# Fitting a helical minibinder to a DUF1732 domain-containing protein

A helical surface that mixes charged, polar and greasy side chains is an awkward thing to bind, because a partner has to pay for displacing water with groups of matching shape and chemistry. That was the problem posed by this target, a DUF1732 domain-containing protein from an Anaerolineae bacterium.

The target sequence, possibly a single domain of the protein: MERNVKETVEETVGTVSLKIARLESELRLLSEKLQLSSAYPDYQAKLALQEASARFQLNRMLEVRDQFMRVC

The starting minibinder, 79 residues long: SPVAIEARAALRVVNRLIRITRRRGDRRRYRRARRARRILQGILAQPDPSTDADIQRLDAALGVALEILRAVLMESAQQ

Predicted complex (target, then binder):
């Protein structure tokens, strides 16, 4: 693998890893808010949609990172 | 915003890929890298998304751009 391609892969993995960490932190916060929001069903429904979107994006980014790790 | 920070980082990578693919005469990967650049520039053109729906839409667009980067880089790394 060319040196500049290898460096570019490493930089991209770093960016993907930042997004994964942010999504994991967001999911932890959403889980806590969902536990505390049972008395507010409209708010809880909005939180559930946010959780589903974040989970979907996290799964996509994990697959991206896994594919990069196969090259290394 | 976190989406904007991540989009700027990805744009630096995309600009490097555009240079690499242009220098190599790789028209297919060059066009794909330019498509990713258009997506990232569109994200950065929206200065402060104020609703959760807008933030999620931009974050999804960022994900698409990162998947394009993955595909171009994986094909380049396997040569």
């Amino acid at each position: 693998m060319e040196r500049n391609v290898k460096e570019t892969v490493e930089e991209t993995v770093g960016t993907v890893s930042l997004k994964i960490a942010r999504l994991e932190s967001e999911l932890r916060l959403l889980s806590e808010k969902l536990q505390l929001s049972s008395a507010y069903p409209d708010y809880q429904a909005k939180l559930a949609l946010q959780e589903a979107s974040a989970r979907f994006q996290l799964n996509r980014m994990l697959e991206v990172r896994d594919q990069f790790m196969r090259v290394c | 915003s976190p989406v904007a920070i991540e989009a700027r980082a990805a744009l630096r990578v995309v600009n490097r890929l555009i240079r690499i693919t242009r220098r190599r005469g790789d028209r297919r990967r060059y066009r794909r890298a330019r498509r990713a650049r258009r997506i990232l520039q569109g994200i950065l053109a929206q200065p402060d998304p104020s609703t959760d729906a807008d933030i999620q839409r931009l974050d999804a667009a960022l994900g698409v751009a990162l998947e394009i980067l993955r595909a171009v880089l994986m094909e380049s790394a396997q040569q």

Nothing was measured experimentally; all structures and binding effects are computational predictions. Each variant was made from the working design, meaning the best binder up to that point.

## Val64 to Trp

The starting design had no reliable placement on the target, so Val64, in binder helix 3, had no assignable partners. With Trp there, the binder was predicted to bind more weakly. It remained unplaced, leaving no contacts to explain the loss.

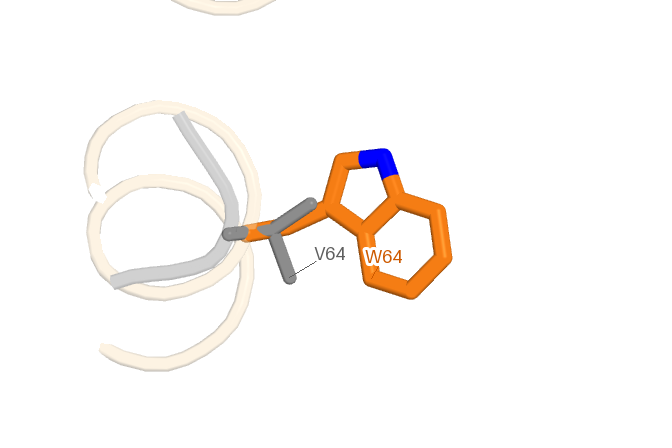
Val64 to Trp, with the old binder laid onto the new pose, the old side chain gray and the new orange; target residues, otherwise blue, are too distant to draw. In every panel, a dashed line is a polar contact in that particular model; the text follows the consensus of the predictions, so the two can differ.

## Asp59 to Glu

This edit lengthened an acid in helix 3 that had no defined partner. The variant was expected to bind much like the working design. The extra reach did not settle the complex, and Asp stayed.

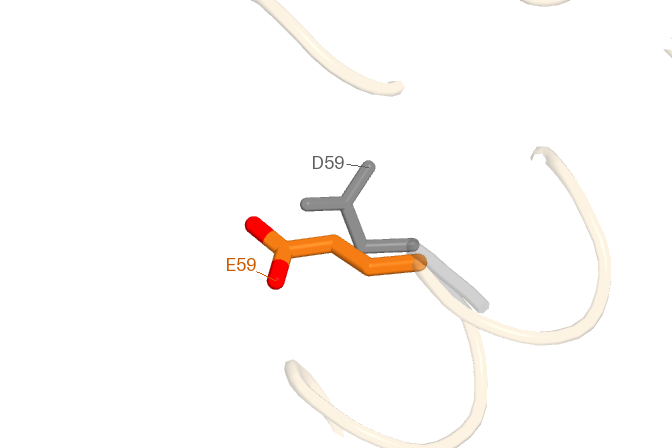
Asp59 to Glu, with the old binder laid onto the new pose and no target residue near enough to draw.

## Arg16 to Met

Replacing Arg16, whose partners were likewise undefined, took a positive charge off helix 1. The result was modelled as a looser binder. With no trustworthy docking, the cause remained open.

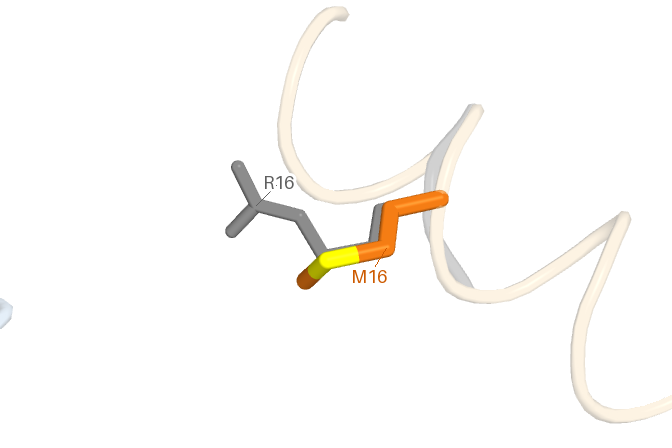
Arg16 to Met, with the old binder overlaid on the new pose and no target residue within range.

## Leu17 to Asn

Leu17, next along helix 1 and also without assignable contacts, became a small amide. Predicted binding was inferior to that of the working design. No dependable pose emerged, though Asn is a poor helix former and may have unsettled the binder itself.

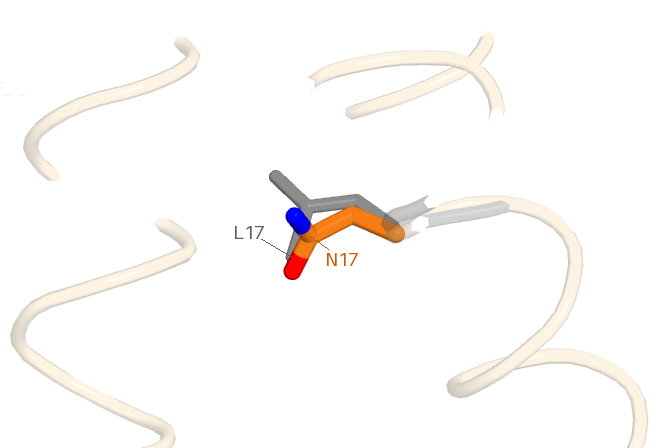
Leu17 to Asn, with the old binder overlaid on the new pose and no target residue nearby.

## Ala60 to Thr

Ala60 in helix 3, with no established partner, gained a branch and a hydroxyl. This binder was computed to bind about as strongly as the working design. Its placement stayed uncertain, and the edit was dropped.

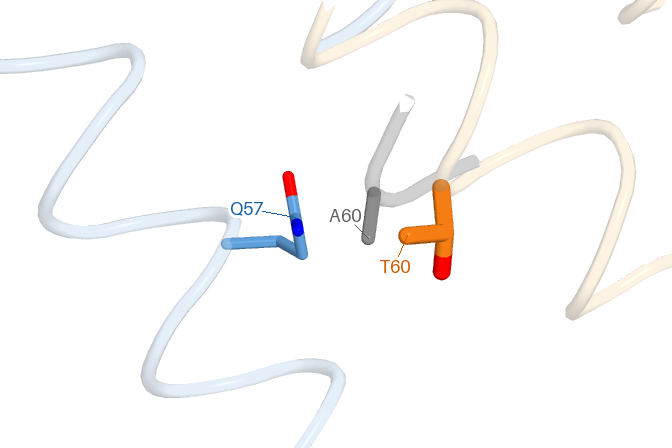
Ala60 to Thr, with target Gln57.

## Val13 to Ile

Val13 in helix 1, again without defined contacts, grew by a single carbon. The variant was predicted to bind far more tightly. The binder now took up a credible pose, with Ile13 resting against target Glu11. Glutamate has a nonpolar stem beneath its charge, and the longer side chain plausibly fitted against it better. This variant became the working design.

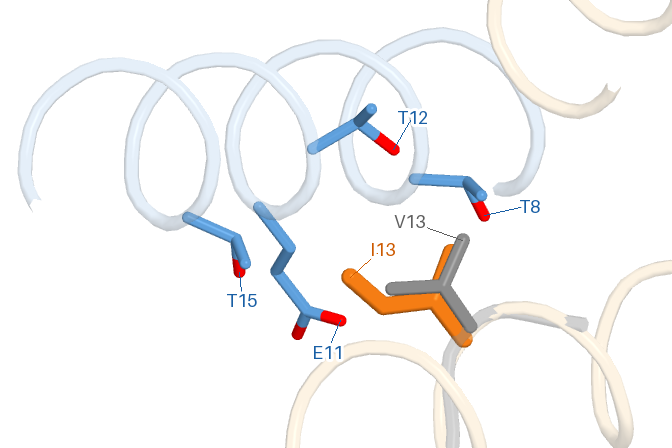
Val13 to Ile, with target Thr8, Glu11, Thr12 and Thr15.

## Met74 to Asn

In the newly placed binder, Met74 of helix 3 lay against target Gln67, Phe68 and Val71. Changing it to Asn gave a far looser binder in the prediction, and the pose became uncertain. A short amide was probably a poor substitute for a flexible, greasy chain on this largely nonpolar patch.

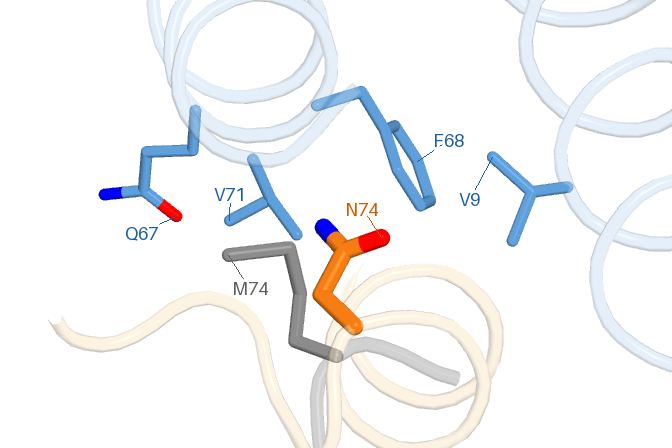
Met74 to Asn, laid onto the earlier pose, with target Val9, Gln67, Phe68 and Val71.

## Glu67 to Gln

Glu67 in helix 3 formed a salt bridge with target Arg60, and Gln kept its shape while removing its charge. Computed binding was far inferior, with no reliable docking. Losing the ion pair may have contributed, although it need not explain the whole drop.

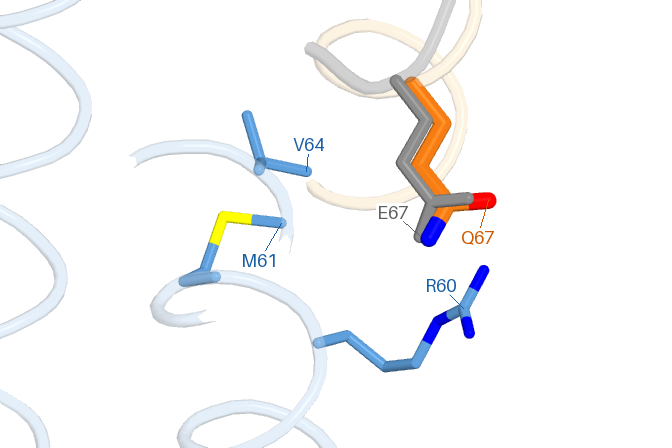
Glu67 to Gln, with target Arg60, Met61 and Val64.

## Pro2 to Val

Pro2, at the start of helix 1, leaned on target Arg22. The Val variant was predicted to bind far more weakly and lost its defined placement. The proline ring may have supplied both a contact surface and a backbone constraint suited to starting the helix.

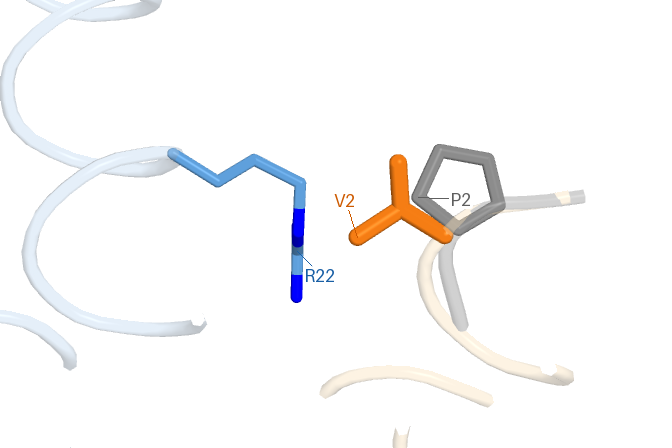
Pro2 to Val, laid onto the earlier pose, with target Arg22.

## Glu67 to Asp

Here the acid paired with target Arg60 was shortened but kept its charge. The variant was expected to bind more loosely than the working design. Asp67 retained the salt bridge, but binder Arg70 lost its packing against target Gln67. Perhaps bridging with a shorter arm required an adjustment that cost contact nearby.

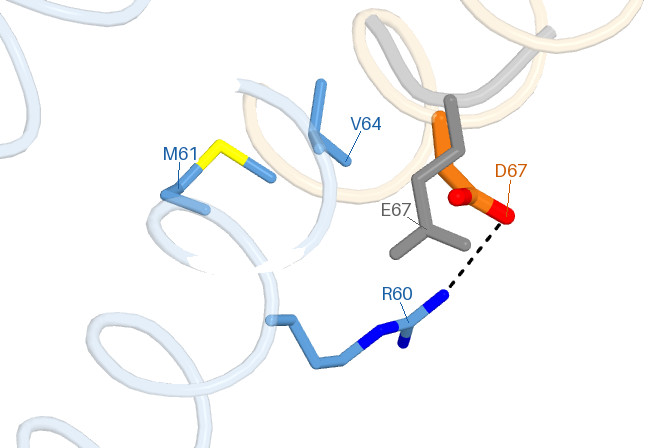
Glu67 to Asp, with target Arg60, Met61 and Val64.

## Leu73 to Ile

Leu73 in helix 3 nestled among target Thr8, Val9, Thr12 and Phe68. Its isomer Ile gave a binder modelled as about equally tight. Ile73 kept these partners except Val9, while binder Leu69 lost touch with target Thr12. The patch apparently tolerated a different hydrophobic shape, but Leu was retained.

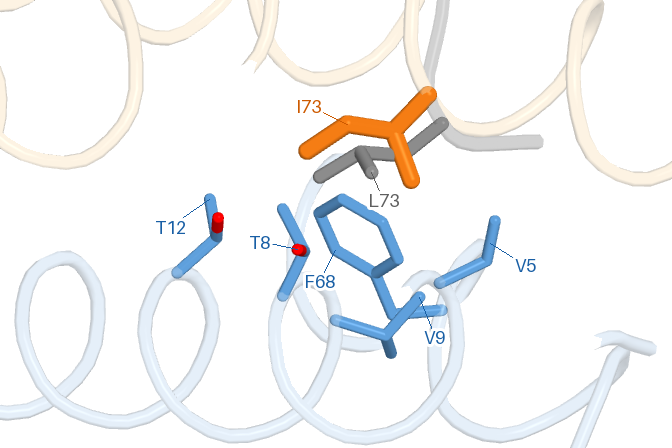
Leu73 to Ile, with target Val5, Thr8, Val9, Thr12 and Phe68.

## Met74 to Ser

Ser replaced the Met that covered target Gln67, Phe68 and Val71. Predicted binding was far inferior, and the binder could no longer be placed with confidence. As with Asn, a small polar group presumably could not provide the packing that this pose relied on.

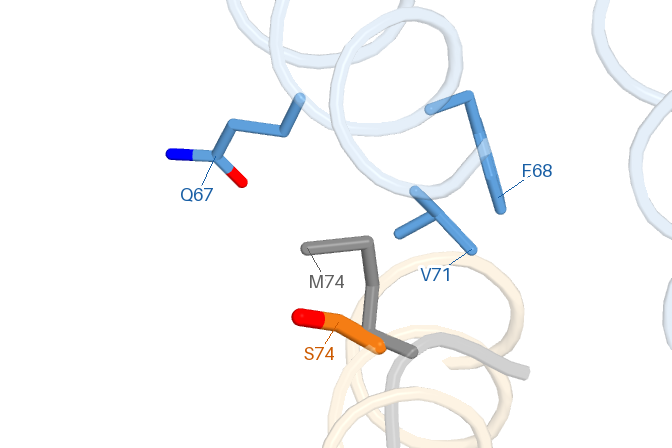
Met74 to Ser, with target Gln67, Phe68 and Val71.

## Pro2 to Asp

This edit put an acid where Pro2 had touched target Arg22. The binder was computed to bind far more weakly. No dependable pose survived, despite the possibility of an ion pair. Together with the Val result, this suggested that the ring's shape or rigidity mattered more than polarity.

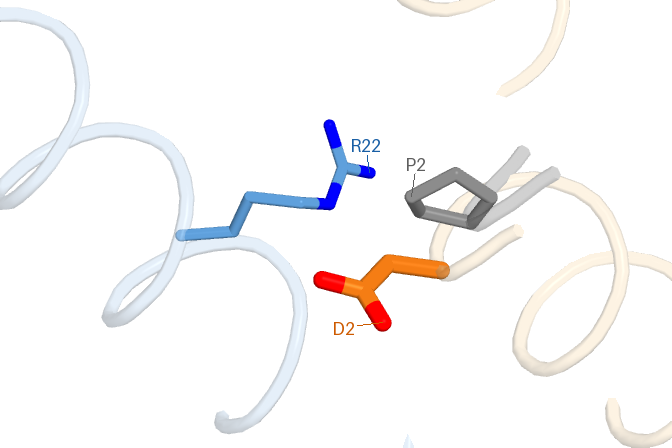
Pro2 to Asp, with target Arg22.

## Leu66 to Gln

Leu66 in helix 3 sat against target Val16 and Met61. With Gln in its place, the binder was predicted to hold the target far more loosely, and its orientation became unclear. Burying an amide against those nonpolar side chains would probably strip away its water without replacing the hydrogen bonds.

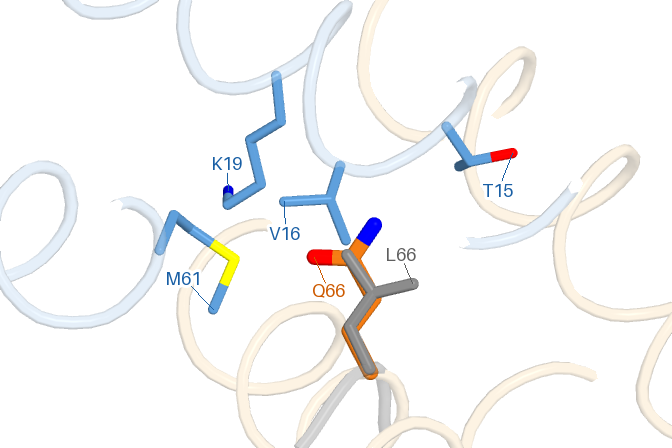
Leu66 to Gln, laid onto the earlier pose, with target Thr15, Val16, Lys19 and Met61.

## Asp59 to Asn

In the working design, Asp59 made salt bridges with target Lys19 and Arg22, plus a backbone hydrogen bond to that lysine. Its neutral counterpart Asn gave a far looser binder in the model, with no settled pose. Since the size hardly changed, the lost charge beside this basic patch was the likely cause.

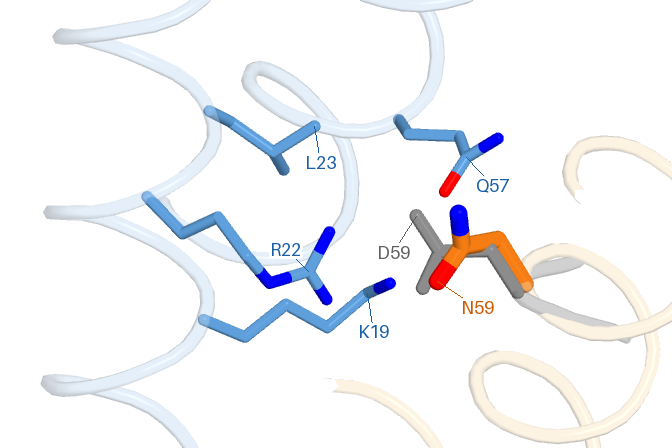
Asp59 to Asn, laid onto the earlier pose, with target Lys19, Arg22, Leu23 and Gln57.

## Gln56 to Glu

Gln56 in helix 3 only grazed target Gln50, Ser53 and Gln57. Converting it to Glu made the expected binding inferior to that of the working design. Glu56 did gain a hydrogen bond to target Ser53, but that may not have repaid the cost of placing a charge among neutral partners.

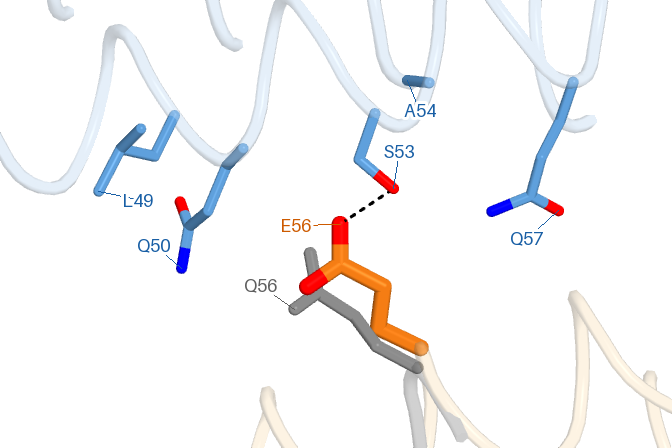
Gln56 to Glu, with target Leu49, Gln50, Ser53, Ala54 and Gln57.

## Glu6 to Lys

Glu6 in helix 1 lay along target Lys19 and formed a salt bridge with target Arg22. With its charge reversed to Lys, the binder was predicted to bind far more weakly. It lost its defined pose, most likely because attraction to the basic patch had turned into repulsion.

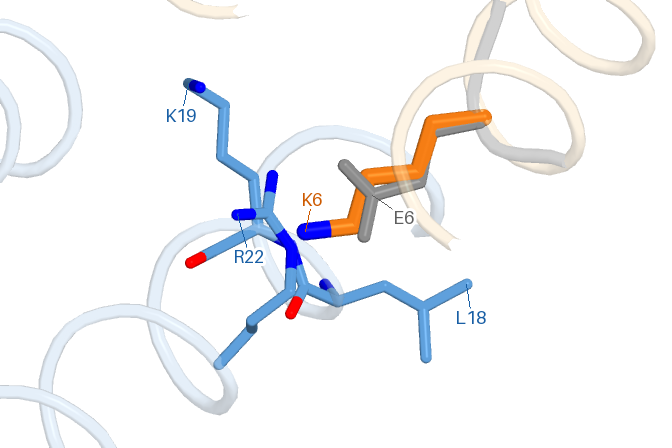
Glu6 to Lys, laid onto the earlier pose, with target Leu18, Lys19 and Arg22.

## Glu67 to Val

The glutamate bridging to target Arg60 was exchanged for a small hydrophobic residue. The variant was computed to bind more loosely. Val67 still packed against that arginine, which may have partly offset the missing bridge. Neutral Val cost less than neutral Gln, so charge alone did not explain this position.

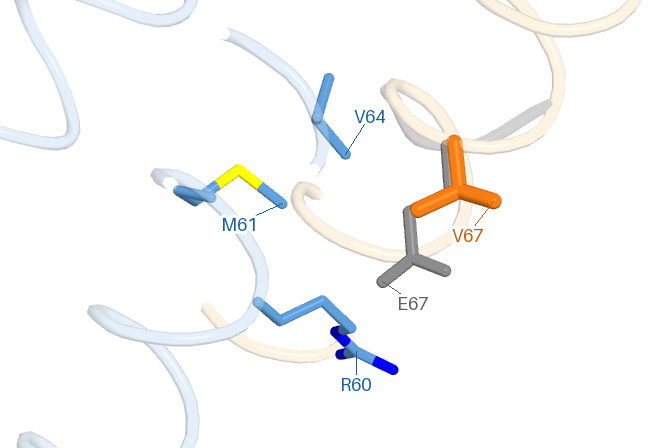
Glu67 to Val, with target Arg60, Met61 and Val64.

## Ala9 to Leu

Ala9, a turn from Ile13 on helix 1, scarcely reached target Thr15. Enlarging it to Leu gave a far tighter predicted binder, and the edit was kept. Leu9 packed against target Thr15 and Leu18, and the pose shifted. Binder Ile13 now reached target Thr15 too, while binder Arg12 and Arg16 gained salt bridges to target Glu11 and Glu7, respectively.

In exchange, binder Pro2 left target Arg22, and target Lys19 lost both its packing with Glu6 and its backbone hydrogen bond with Asp59. Leu probably filled space that Ala had left open, seating helix 1 well enough to outweigh those losses.

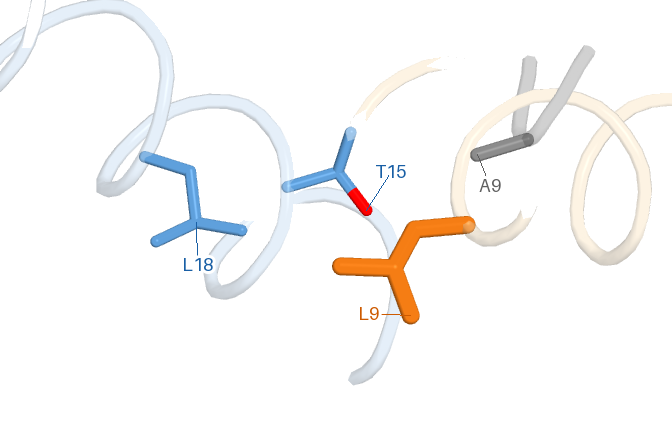
Ala9 to Leu, with target Thr15 and Leu18.

## Val13 to Ile and Ala9 to Leu together

The best design carried just these two edits. It had a confidently modelled interface and was predicted to bind far more strongly than the start.

Its sequence: SPVAIEARLALRIVNRLIRITRRRGDRRRYRRARRARRILQGILAQPDPSTDADIQRLDAALGVALEILRAVLMESAQQ

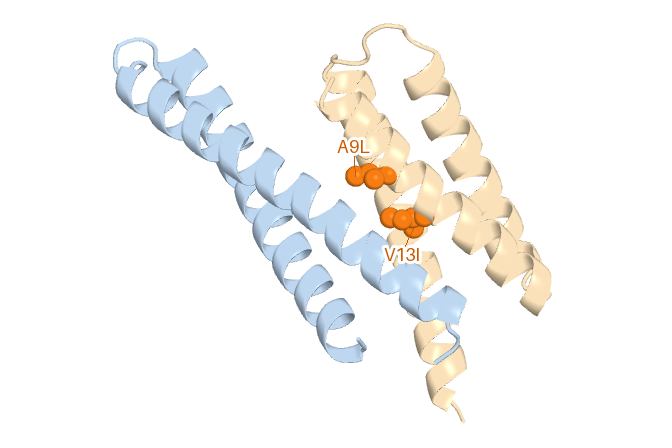
The whole final complex, with the target pale blue, the binder pale orange and the changed side chains, Leu9 and Ile13, as orange spheres.

## What this target wants from a binder

The predictions favored a hydrophobic face built from two helices. On binder helix 1, the larger aliphatic side chains Leu9 and Ile13 covered the target from Glu11 to Leu18, with Leu17 and Ile20 continuing onto target Thr8 and Val5. On helix 3, Leu66, Leu69 and Leu73 gathered around target Phe68 and nearby valines.

Complementary charges flanked this face. The favored arrangement put acids at binder positions 6 and 59, facing the target's Lys19 and Arg22 patch, and arginines at 12, 16 and 24, facing target Glu11, Glu7 and Glu2. Binder Arg70 ended up near the like-charged target Arg60, a possible liability that went untested.

The predictions argued against a polar residue at binder position 66, neutralizing Asp59, reversing Glu6 or charging Gln56. They also favored keeping Pro2, Glu67 and Met74, although these were tested before the pose shifted and were not among the final contacts. Above all, they favored added aliphatic bulk at positions 9 and 13, with the surrounding charges left in place.